Engineer: The target is a YCII-related domain-containing protein from Pseudomonadota: MWRHDVKTVVILTLKTGASGEALARLSAQETEAVWQGFATGCVRAAYGLLEGAGAVLELETATAEEAARYVDSLPYVAQGLLDVRRCALKPFSGFAMLTK

The starting binder is a nanobody, numbered sequentially along its chain: DVQLVESGGGLVQPGGSLRLSCAASGFIDGINIMGWFRQAPGKEREFIGAILLHTGVTFYAVSVKGRFTISRDNSKNTLYLQMNSLRPEDTAVYYCAAQLFSGGIEAEDFDYWGQGTLVTVSS

Backbone model:
Amino acid sequence: MWRHDVKTVVILTLKTGASGEALARLSAQETEAVWQGFATGCVRAAYGLLEGAGAVLELETATAEEAARYVDSLPYVAQGLLDVRRCALKPFSGFAMLTK
Amino acid sequence: DVQLVESGGGLVQPGGSLRLSCAASGFIDGINIMGWFRQAPGKEREFIGAILLHTGVTFYAVSVKGRFTISRDNSKNTLYLQMNSLRPEDTAVYYCAAQLFSGGIEAEDFDYWGQGTLVTVSS
Repeated sequence: MWRHDVKTVVILTLKTGASGEALARLSAQETEAVWQGFATGCVRAAYGLLEGAGAVLELETATAEEAARYVDSLPYVAQGLLDVRRCALKPFSGFAMLTK
Repeated sequence: DVQLVESGGGLVQPGGSLRLSCAASGFIDGINIMGWFRQAPGKEREFIGAILLHTGVTFYAVSVKGRFTISRDNSKNTLYLQMNSLRPEDTAVYYCAAQLFSGGIEAEDFDYWGQGTLVTVSS
């Protein structure tokens, strides 16, 4: 089976009023969930936002629905602590003009 | 190995303000949470507040919420505790602490400790 994996960028930002104690107590579980995503090949990169409370994940999954299930299962997301924005991506097509 | 060094303690009148500093050095790349604790004579060590370093989120014990603020200098590996509206019951030795992985907020969850700095609030 050949795959055309979907690349998804996920932007996670802290909800106003999210409990700092809840974030602290779940932080090990959240880190483990992201690490497991790397181990399975779902997560390709993870970043913290330079300013503001949040993170960015780069995902590669067989379907966009698989990416959504992974994100919804993250402890912080599942506990309603983060706002989630997902951007499914396609290759940048402009580079093709450079070969002409 | 991580070293934490507090400074900025001293004598202040009730209603006054003080800012404590905690300079972190050594192998600090793995620190998840930094926090402040205090210990008054004859009492157990009390959690004051913490910052999650990967998000910048802060949170505080009820006894100090609204009066104390934790902040961090992005360029200097330094944690601050701004203490406003100080009261005699805030008199204690204040400790900076750091943890690698636990996520808990009990003293035993913190792996590294500073030497402490004394804050006295008195007329």

Analyst: Every structure and binding effect we discuss is predicted by computation rather than measured.

Engineer: Which way does the predicted affinity move with F to W at position 101, in the binder's CDR3?

Analyst: Sharply downward, so the starting design remains the parent. F101 only grazes the target's A28, and with tryptophan the binder has no reliably modelled placement. The larger ring may not fit, though such a faint original contact explains little.

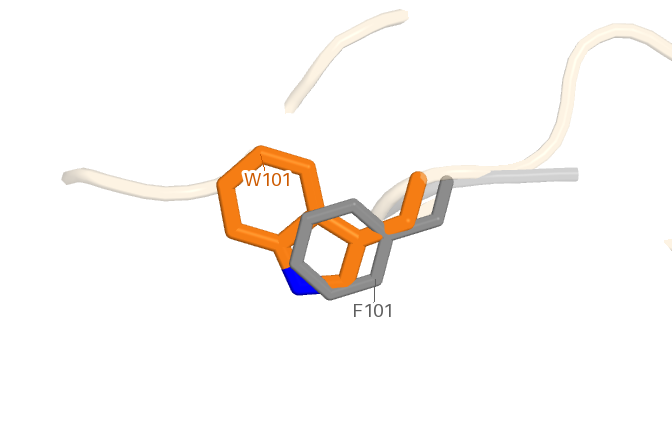
F to W at position 101 on the parent's pose, with no target residue near enough to draw; close-ups show old side chains in gray, new ones in orange and target residues in blue. In every panel, a dashed line is a polar contact in that particular model; the description keeps to bonds found in a majority of the models.

Engineer: Would the variant with G to N at position 56, in CDR2, bind less well than the parent?

Analyst: No, it is predicted to bind far better, and it becomes the parent. Glycine makes no consistent contact, whereas asparagine hydrogen-bonds to the backbone of L49 and G52 in a target loop. The binder's T55 also gains a backbone-to-backbone hydrogen bond with the target's G54, and its F101 settles against the target's A28. The amide probably anchors CDR2 by pairing with exposed peptide groups.

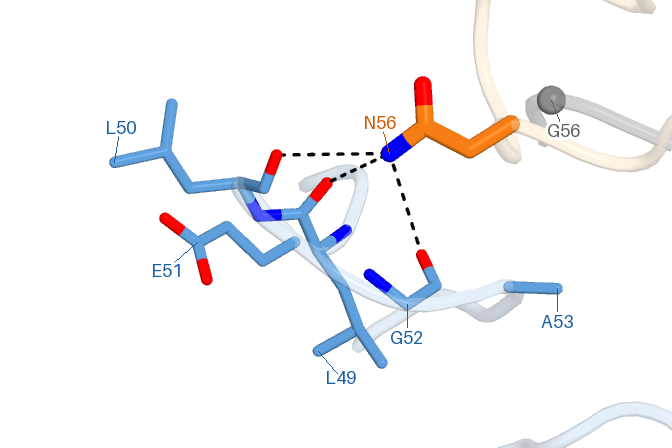
G to N at position 56, beside the target's L49 through A53.

Engineer: If we introduced L to G at position 52, also in CDR2, should we expect an improvement?

Analyst: No, expect a steep decline. The binder's L52 rests against L23 and A24 on a target helix, and the glycine variant has no dependable bound model. Removing the side chain probably leaves a hydrophobic gap and loosens the loop.

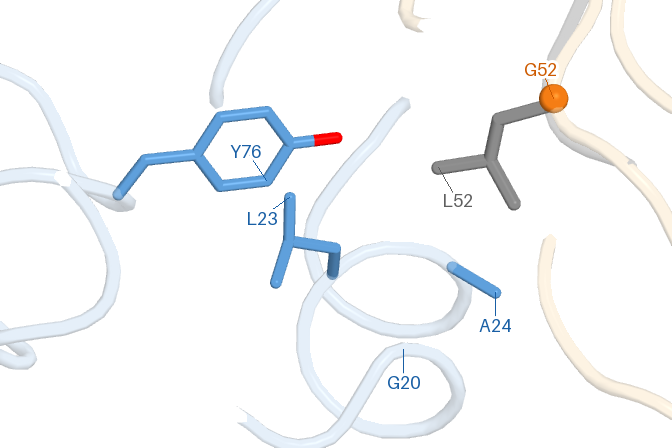
L to G at position 52 on the parent's pose, with the target's G20, L23, A24 and Y76.

Engineer: With N56 now in the binder, where does F to W at position 101 take the affinity?

Analyst: Far downward again in the prediction. F101 now lies against the target's A28, but tryptophan still leaves the binding arrangement uncertain. The added CDR2 hydrogen bonds apparently cannot offset the bulkier ring.

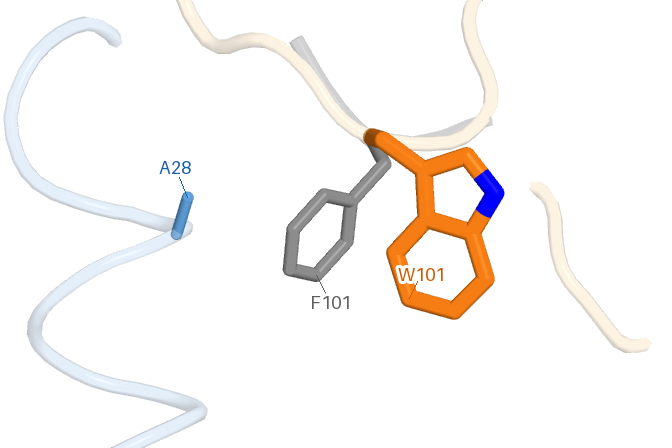
F to W at position 101 on the parent's pose, near the target's A28.

Engineer: Would F to L at position 101 weaken binding relative to the parent?

Analyst: No, it is predicted to bind about as well, and the parent keeps F101. Leucine meets the target's A28 just as phenylalanine does. An alanine offers only a methyl group, so a medium hydrophobic side chain seems enough to cover it.

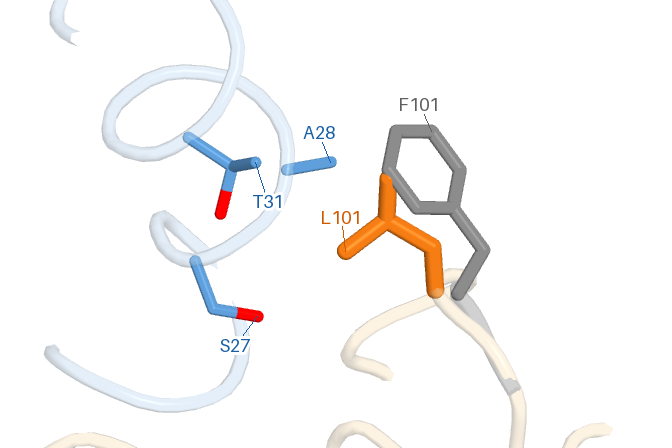
F to L at position 101, with the target's S27, A28 and T31.

Engineer: Should we expect a better binder from N to L at position 56?

Analyst: No, expect a much weaker one. The hydrogen bonds to the target's L49 and G52 disappear, as does the one between the binder's T55 and the target's G54. Leucine is close to asparagine in size yet finds no lasting contact, which suggests that the polar amide is what matters.

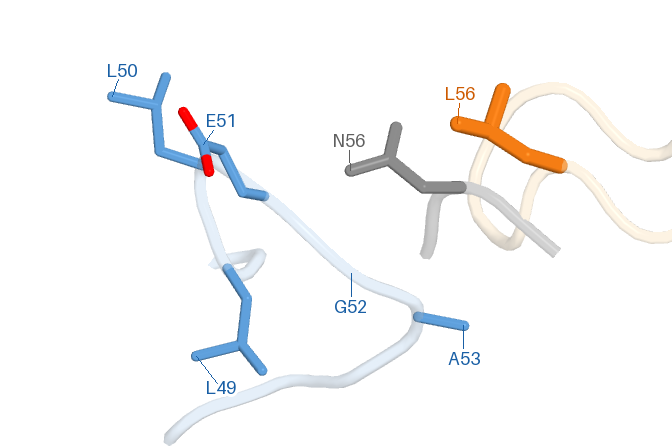
N to L at position 56, beside the target's L49 through A53.

Engineer: In which direction does affinity move with G to Y at position 104, in CDR3?

Analyst: Steeply downward, by the prediction. G104 just brushes the target's R25, and the tyrosine variant cannot be placed with confidence. The ring may crowd the helix, or the loop may need a backbone shape that glycine adopts more easily.

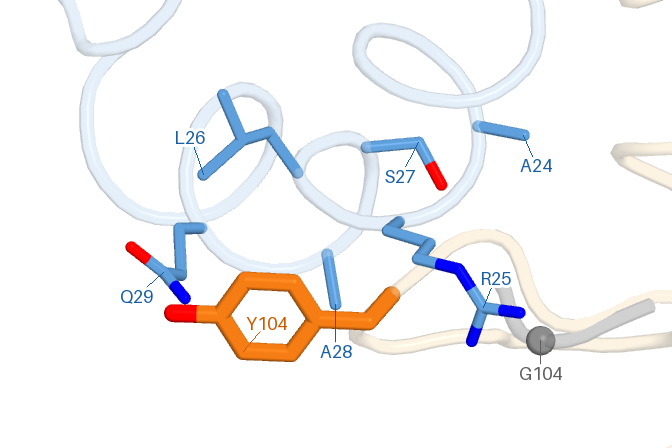
G to Y at position 104 on the parent's pose, with the target's A24 through Q29.

Engineer: Would the variant with I to V at position 105, next along CDR3, bind less well?

Analyst: No, its computed binding is about the same, and I105 stays. Both side chains lean on the target's E21. Valine is similarly branched and one carbon smaller, so that extra carbon appears to add little.

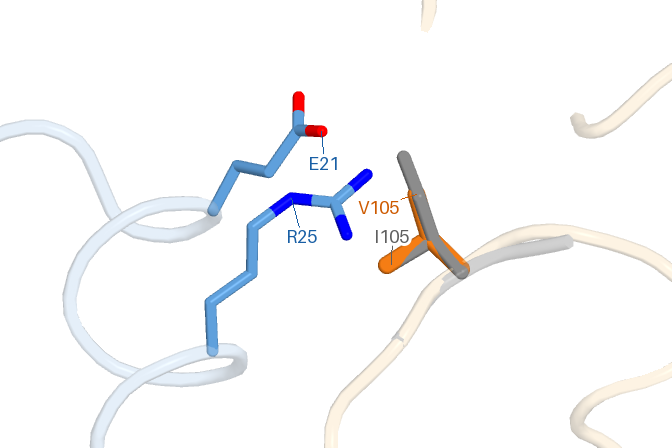
I to V at position 105, with the target's E21 and R25.

Engineer: If we introduced G to Y at position 103, in the same loop, should the binder improve?

Analyst: No, expect a large decline. The backbone of G103 hydrogen-bonds to the backbone of the target's R25, while tyrosine yields no trustworthy model of the complex. Two main chains this close probably leave too little room for an aromatic ring.

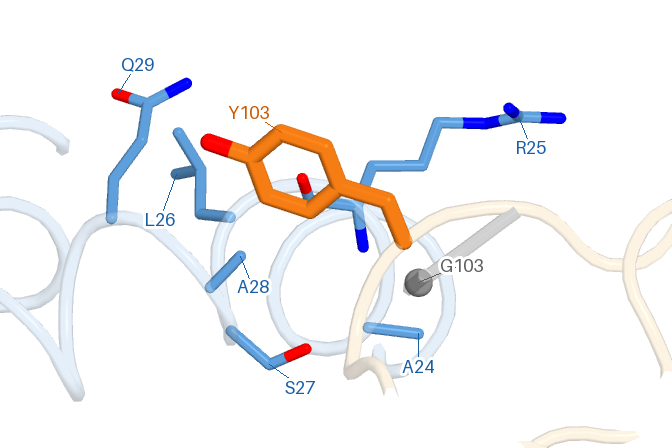
G to Y at position 103 on the parent's pose, with the target's A24 through Q29.

Engineer: Which way does affinity go with F to N at position 59, in CDR2?

Analyst: It is predicted to fall a long way. F59 covers the target's G20, E21 and A24, and with asparagine no convincing placement emerges. Glycine and alanine leave a shallow patch on a helix, which likely suits a broad ring better than a short polar group.

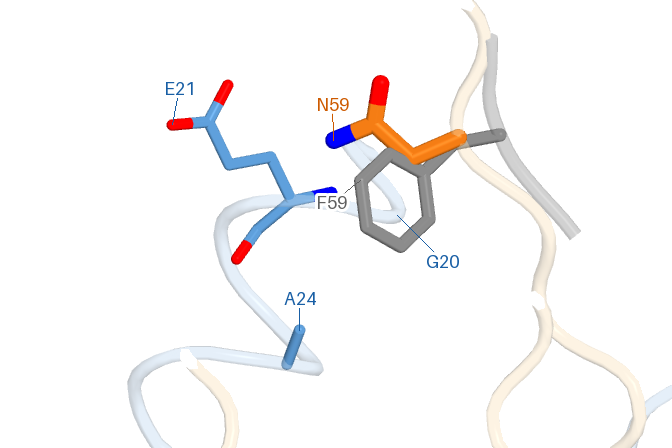
F to N at position 59 on the parent's pose, with the target's G20, E21 and A24.

Engineer: Would S to F at position 102, in CDR3, leave the variant binding less well than the parent?

Analyst: Yes, it is predicted to bind far less well. S102 has no persistent target contact, yet phenylalanine leaves the bound arrangement unresolved. No lost serine contact accounts for this; crowding or a reshaped loop is possible.

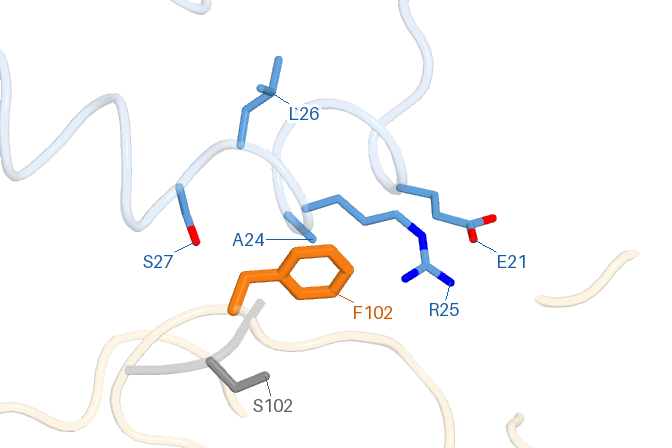
S to F at position 102 on the parent's pose, with the target's E21 and A24 through S27.

Engineer: If we introduced T to M at position 55, in CDR2, should we expect the binder to improve?

Analyst: Yes, improvement is expected, and this variant becomes the parent, carrying both M55 and N56. Methionine keeps threonine's backbone hydrogen bond with G54, on a target strand, and adds packing against the target's L23, G54, Y76 and L82. Its longer, flexible side chain seems to reach a hydrophobic patch between helices and strands that threonine cannot.

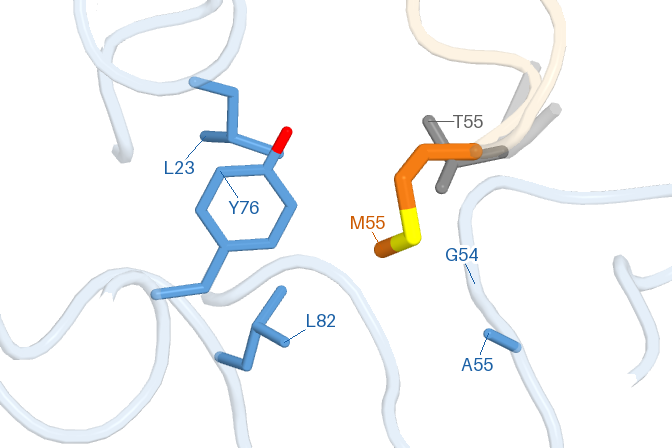
T to M at position 55, with the target's L23, G54, A55, Y76 and L82.

Engineer: Where does the affinity move with L to F at position 52?

Analyst: Far downward, as modelled. In this parent leucine contacts the target's L23. Phenylalanine touches both L23 and S27, and the binder's V57 also reaches L23. However, the binder's M55 loses its hydrogen bond to the target's G54 and its contact with L82. The ring may push CDR2 out of position, costing more than the new contacts return.

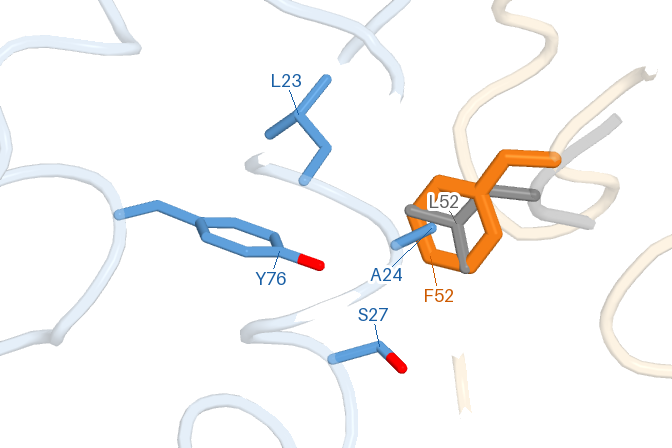
L to F at position 52, with the target's L23, A24, S27 and Y76.

Engineer: Now that the parent has M55, would F to N at position 59 weaken binding?

Analyst: Yes, predicted binding is again much weaker. F59 still lies across the target's G20, E21 and A24, and the asparagine variant again lacks a reliable placement. Extra packing at position 55 does not seem to substitute for this ring.

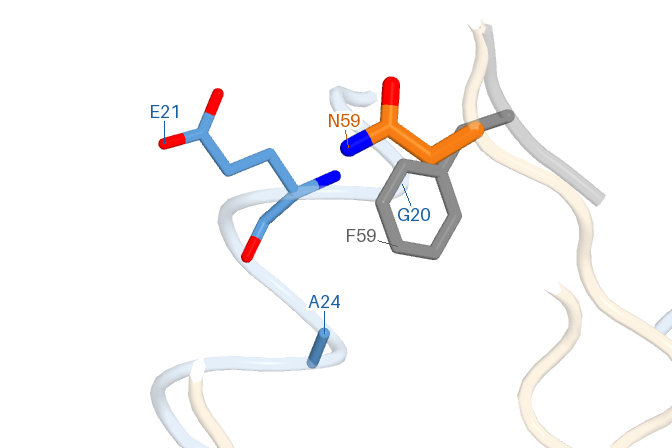
F to N at position 59 on the parent's pose, facing the target's G20, E21 and A24.

Engineer: Should we expect a gain from I to Y at position 105?

Analyst: No, expect no meaningful difference, so the parent stands. Tyrosine retains the contact with the target's E21. The binder's G104 gains a backbone hydrogen bond to the target's A24, while its G103 loses the one to R25. That exchange may roughly cancel out.

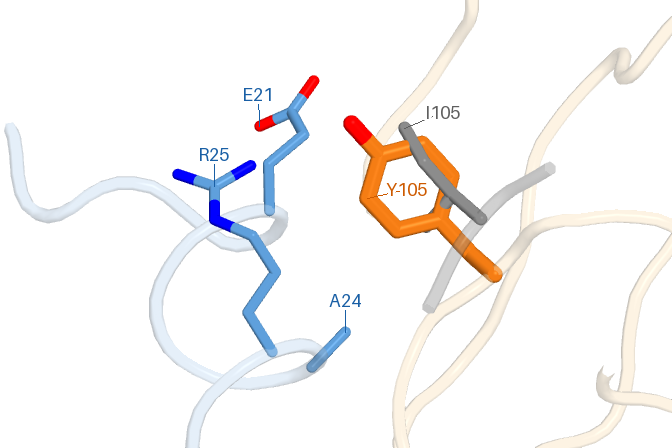
I to Y at position 105, with the target's E21, A24 and R25.

Engineer: Which direction does affinity take with G to S at position 103?

Analyst: Neither; the predicted affinity stays about level, and G103 is kept. Serine still hydrogen-bonds to the backbone of the target's R25 and adds contact with its S27 and A28. The binder's G104 also gains a backbone bond to the target's A24. A small polar side chain seems to fit, though the contacts do not explain why these additions bring no benefit.

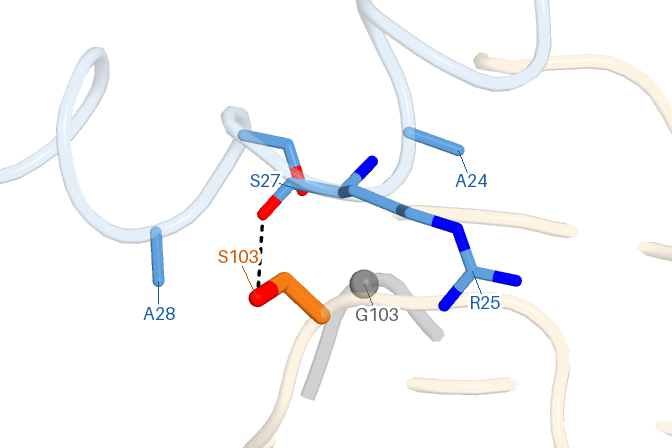
G to S at position 103, with the target's A24, R25, S27 and A28.

Engineer: Would the variant with N to F at position 56 bind less well than the parent?

Analyst: Yes, less well in the prediction. N56 here hydrogen-bonds to the backbone of the target's G52, while phenylalanine finds no stable partner. The binder's V57 picks up the target's L23, but its M55 loses both the bond to the target's G54 and the contact with L82. As with leucine, removing the amide appears to unsettle the neighboring position too.

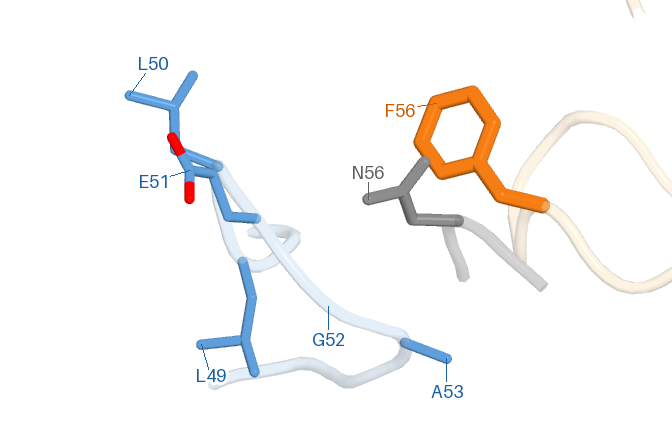
N to F at position 56, beside the target's L49 through A53.

Engineer: If we introduced L to S at position 52, should we expect tighter binding?

Analyst: No, expect a large drop. Serine gives up leucine's contact with the target's L23 and forms no consistent one of its own. The binder's V57 and I105 gain contacts with the target's L23 and R25, respectively, apparently without compensating. Together with glycine and phenylalanine, this points to a need for both hydrophobicity and leucine's size.

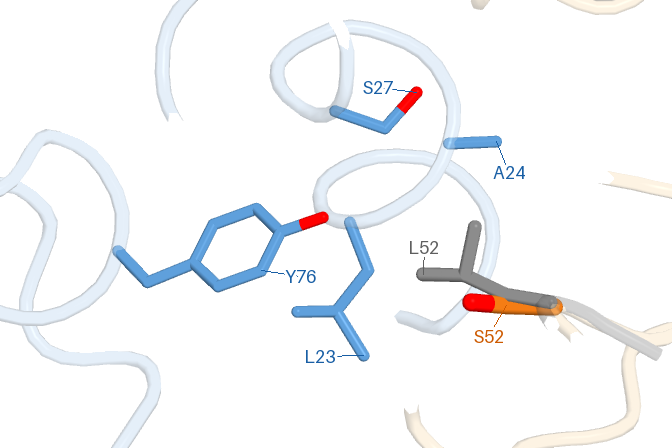
L to S at position 52, with the target's L23, A24, S27 and Y76.

Engineer: Which way does affinity move with G to I at position 103?

Analyst: Downward, as computed. The backbone bond to the target's R25 goes, isoleucine holds no contact in its place, and I33 in the binder's CDR1 comes away from the target's A24. Branching next to the backbone may prevent the close approach that glycine and serine allow.

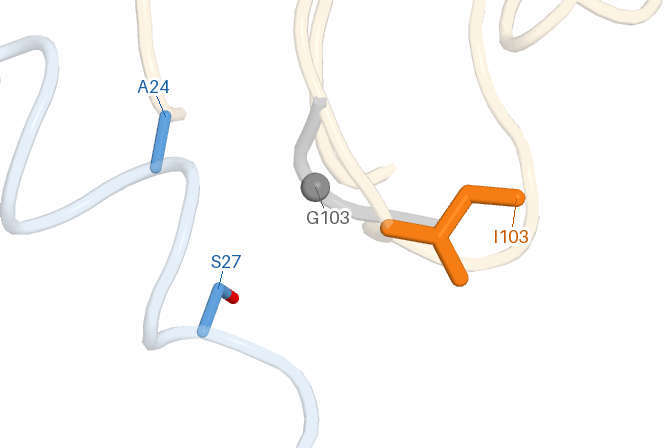
G to I at position 103, with the target's A24 and S27.

Engineer: Which design is best overall?

Analyst: The one with G to N at position 56 and T to M at position 55. It is predicted to bind far better than the start, and its interface is modelled with confidence.

Its sequence is: DVQLVESGGGLVQPGGSLRLSCAASGFIDGINIMGWFRQAPGKEREFIGAILLHMNVTFYAVSVKGRFTISRDNSKNTLYLQMNSLRPEDTAVYYCAAQLFSGGIEAEDFDYWGQGTLVTVSS

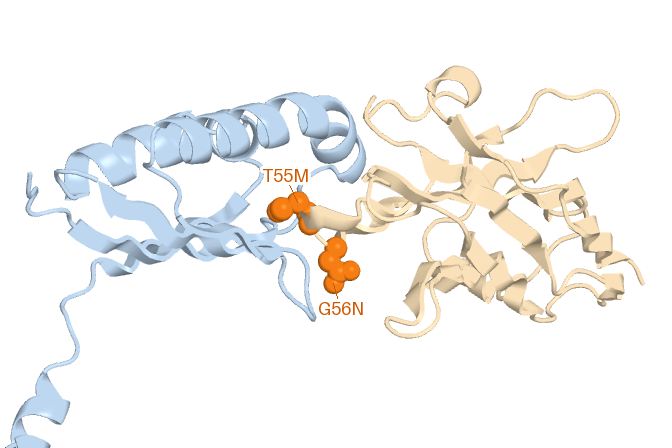
The final complex, with the target in pale blue, the binder in pale orange and the changed side chains, M55 and N56, as orange spheres.

Engineer: What does this target want from a binder?

Analyst: In CDR2, the predictions favor an amide at position 56 to bond with the target's loop backbone, and a long, flexible hydrophobic side chain at 55 to reach the target's L23, Y76 and L82. They favor leucine at 52 against the target's L23, and phenylalanine at 59 over its G20, E21 and A24.

In CDR3, they favor glycine or serine at 103, close to the backbone of the target's R25. Position 101 accepts phenylalanine or leucine, and 105 accepts isoleucine, valine or tyrosine. In the final model, the binder's N32 also hydrogen-bonds to the target's S27, its I33 and V57 contact the target's A24 and L14 respectively, and its E106 forms a salt bridge with the target's R25, though no variant tests those four positions.

The predictions argue against tryptophan at 101, bulky side chains at 102 through 104, hydrophobic replacements at 56, a small polar residue at 59, and either shrinking or enlarging the leucine at 52.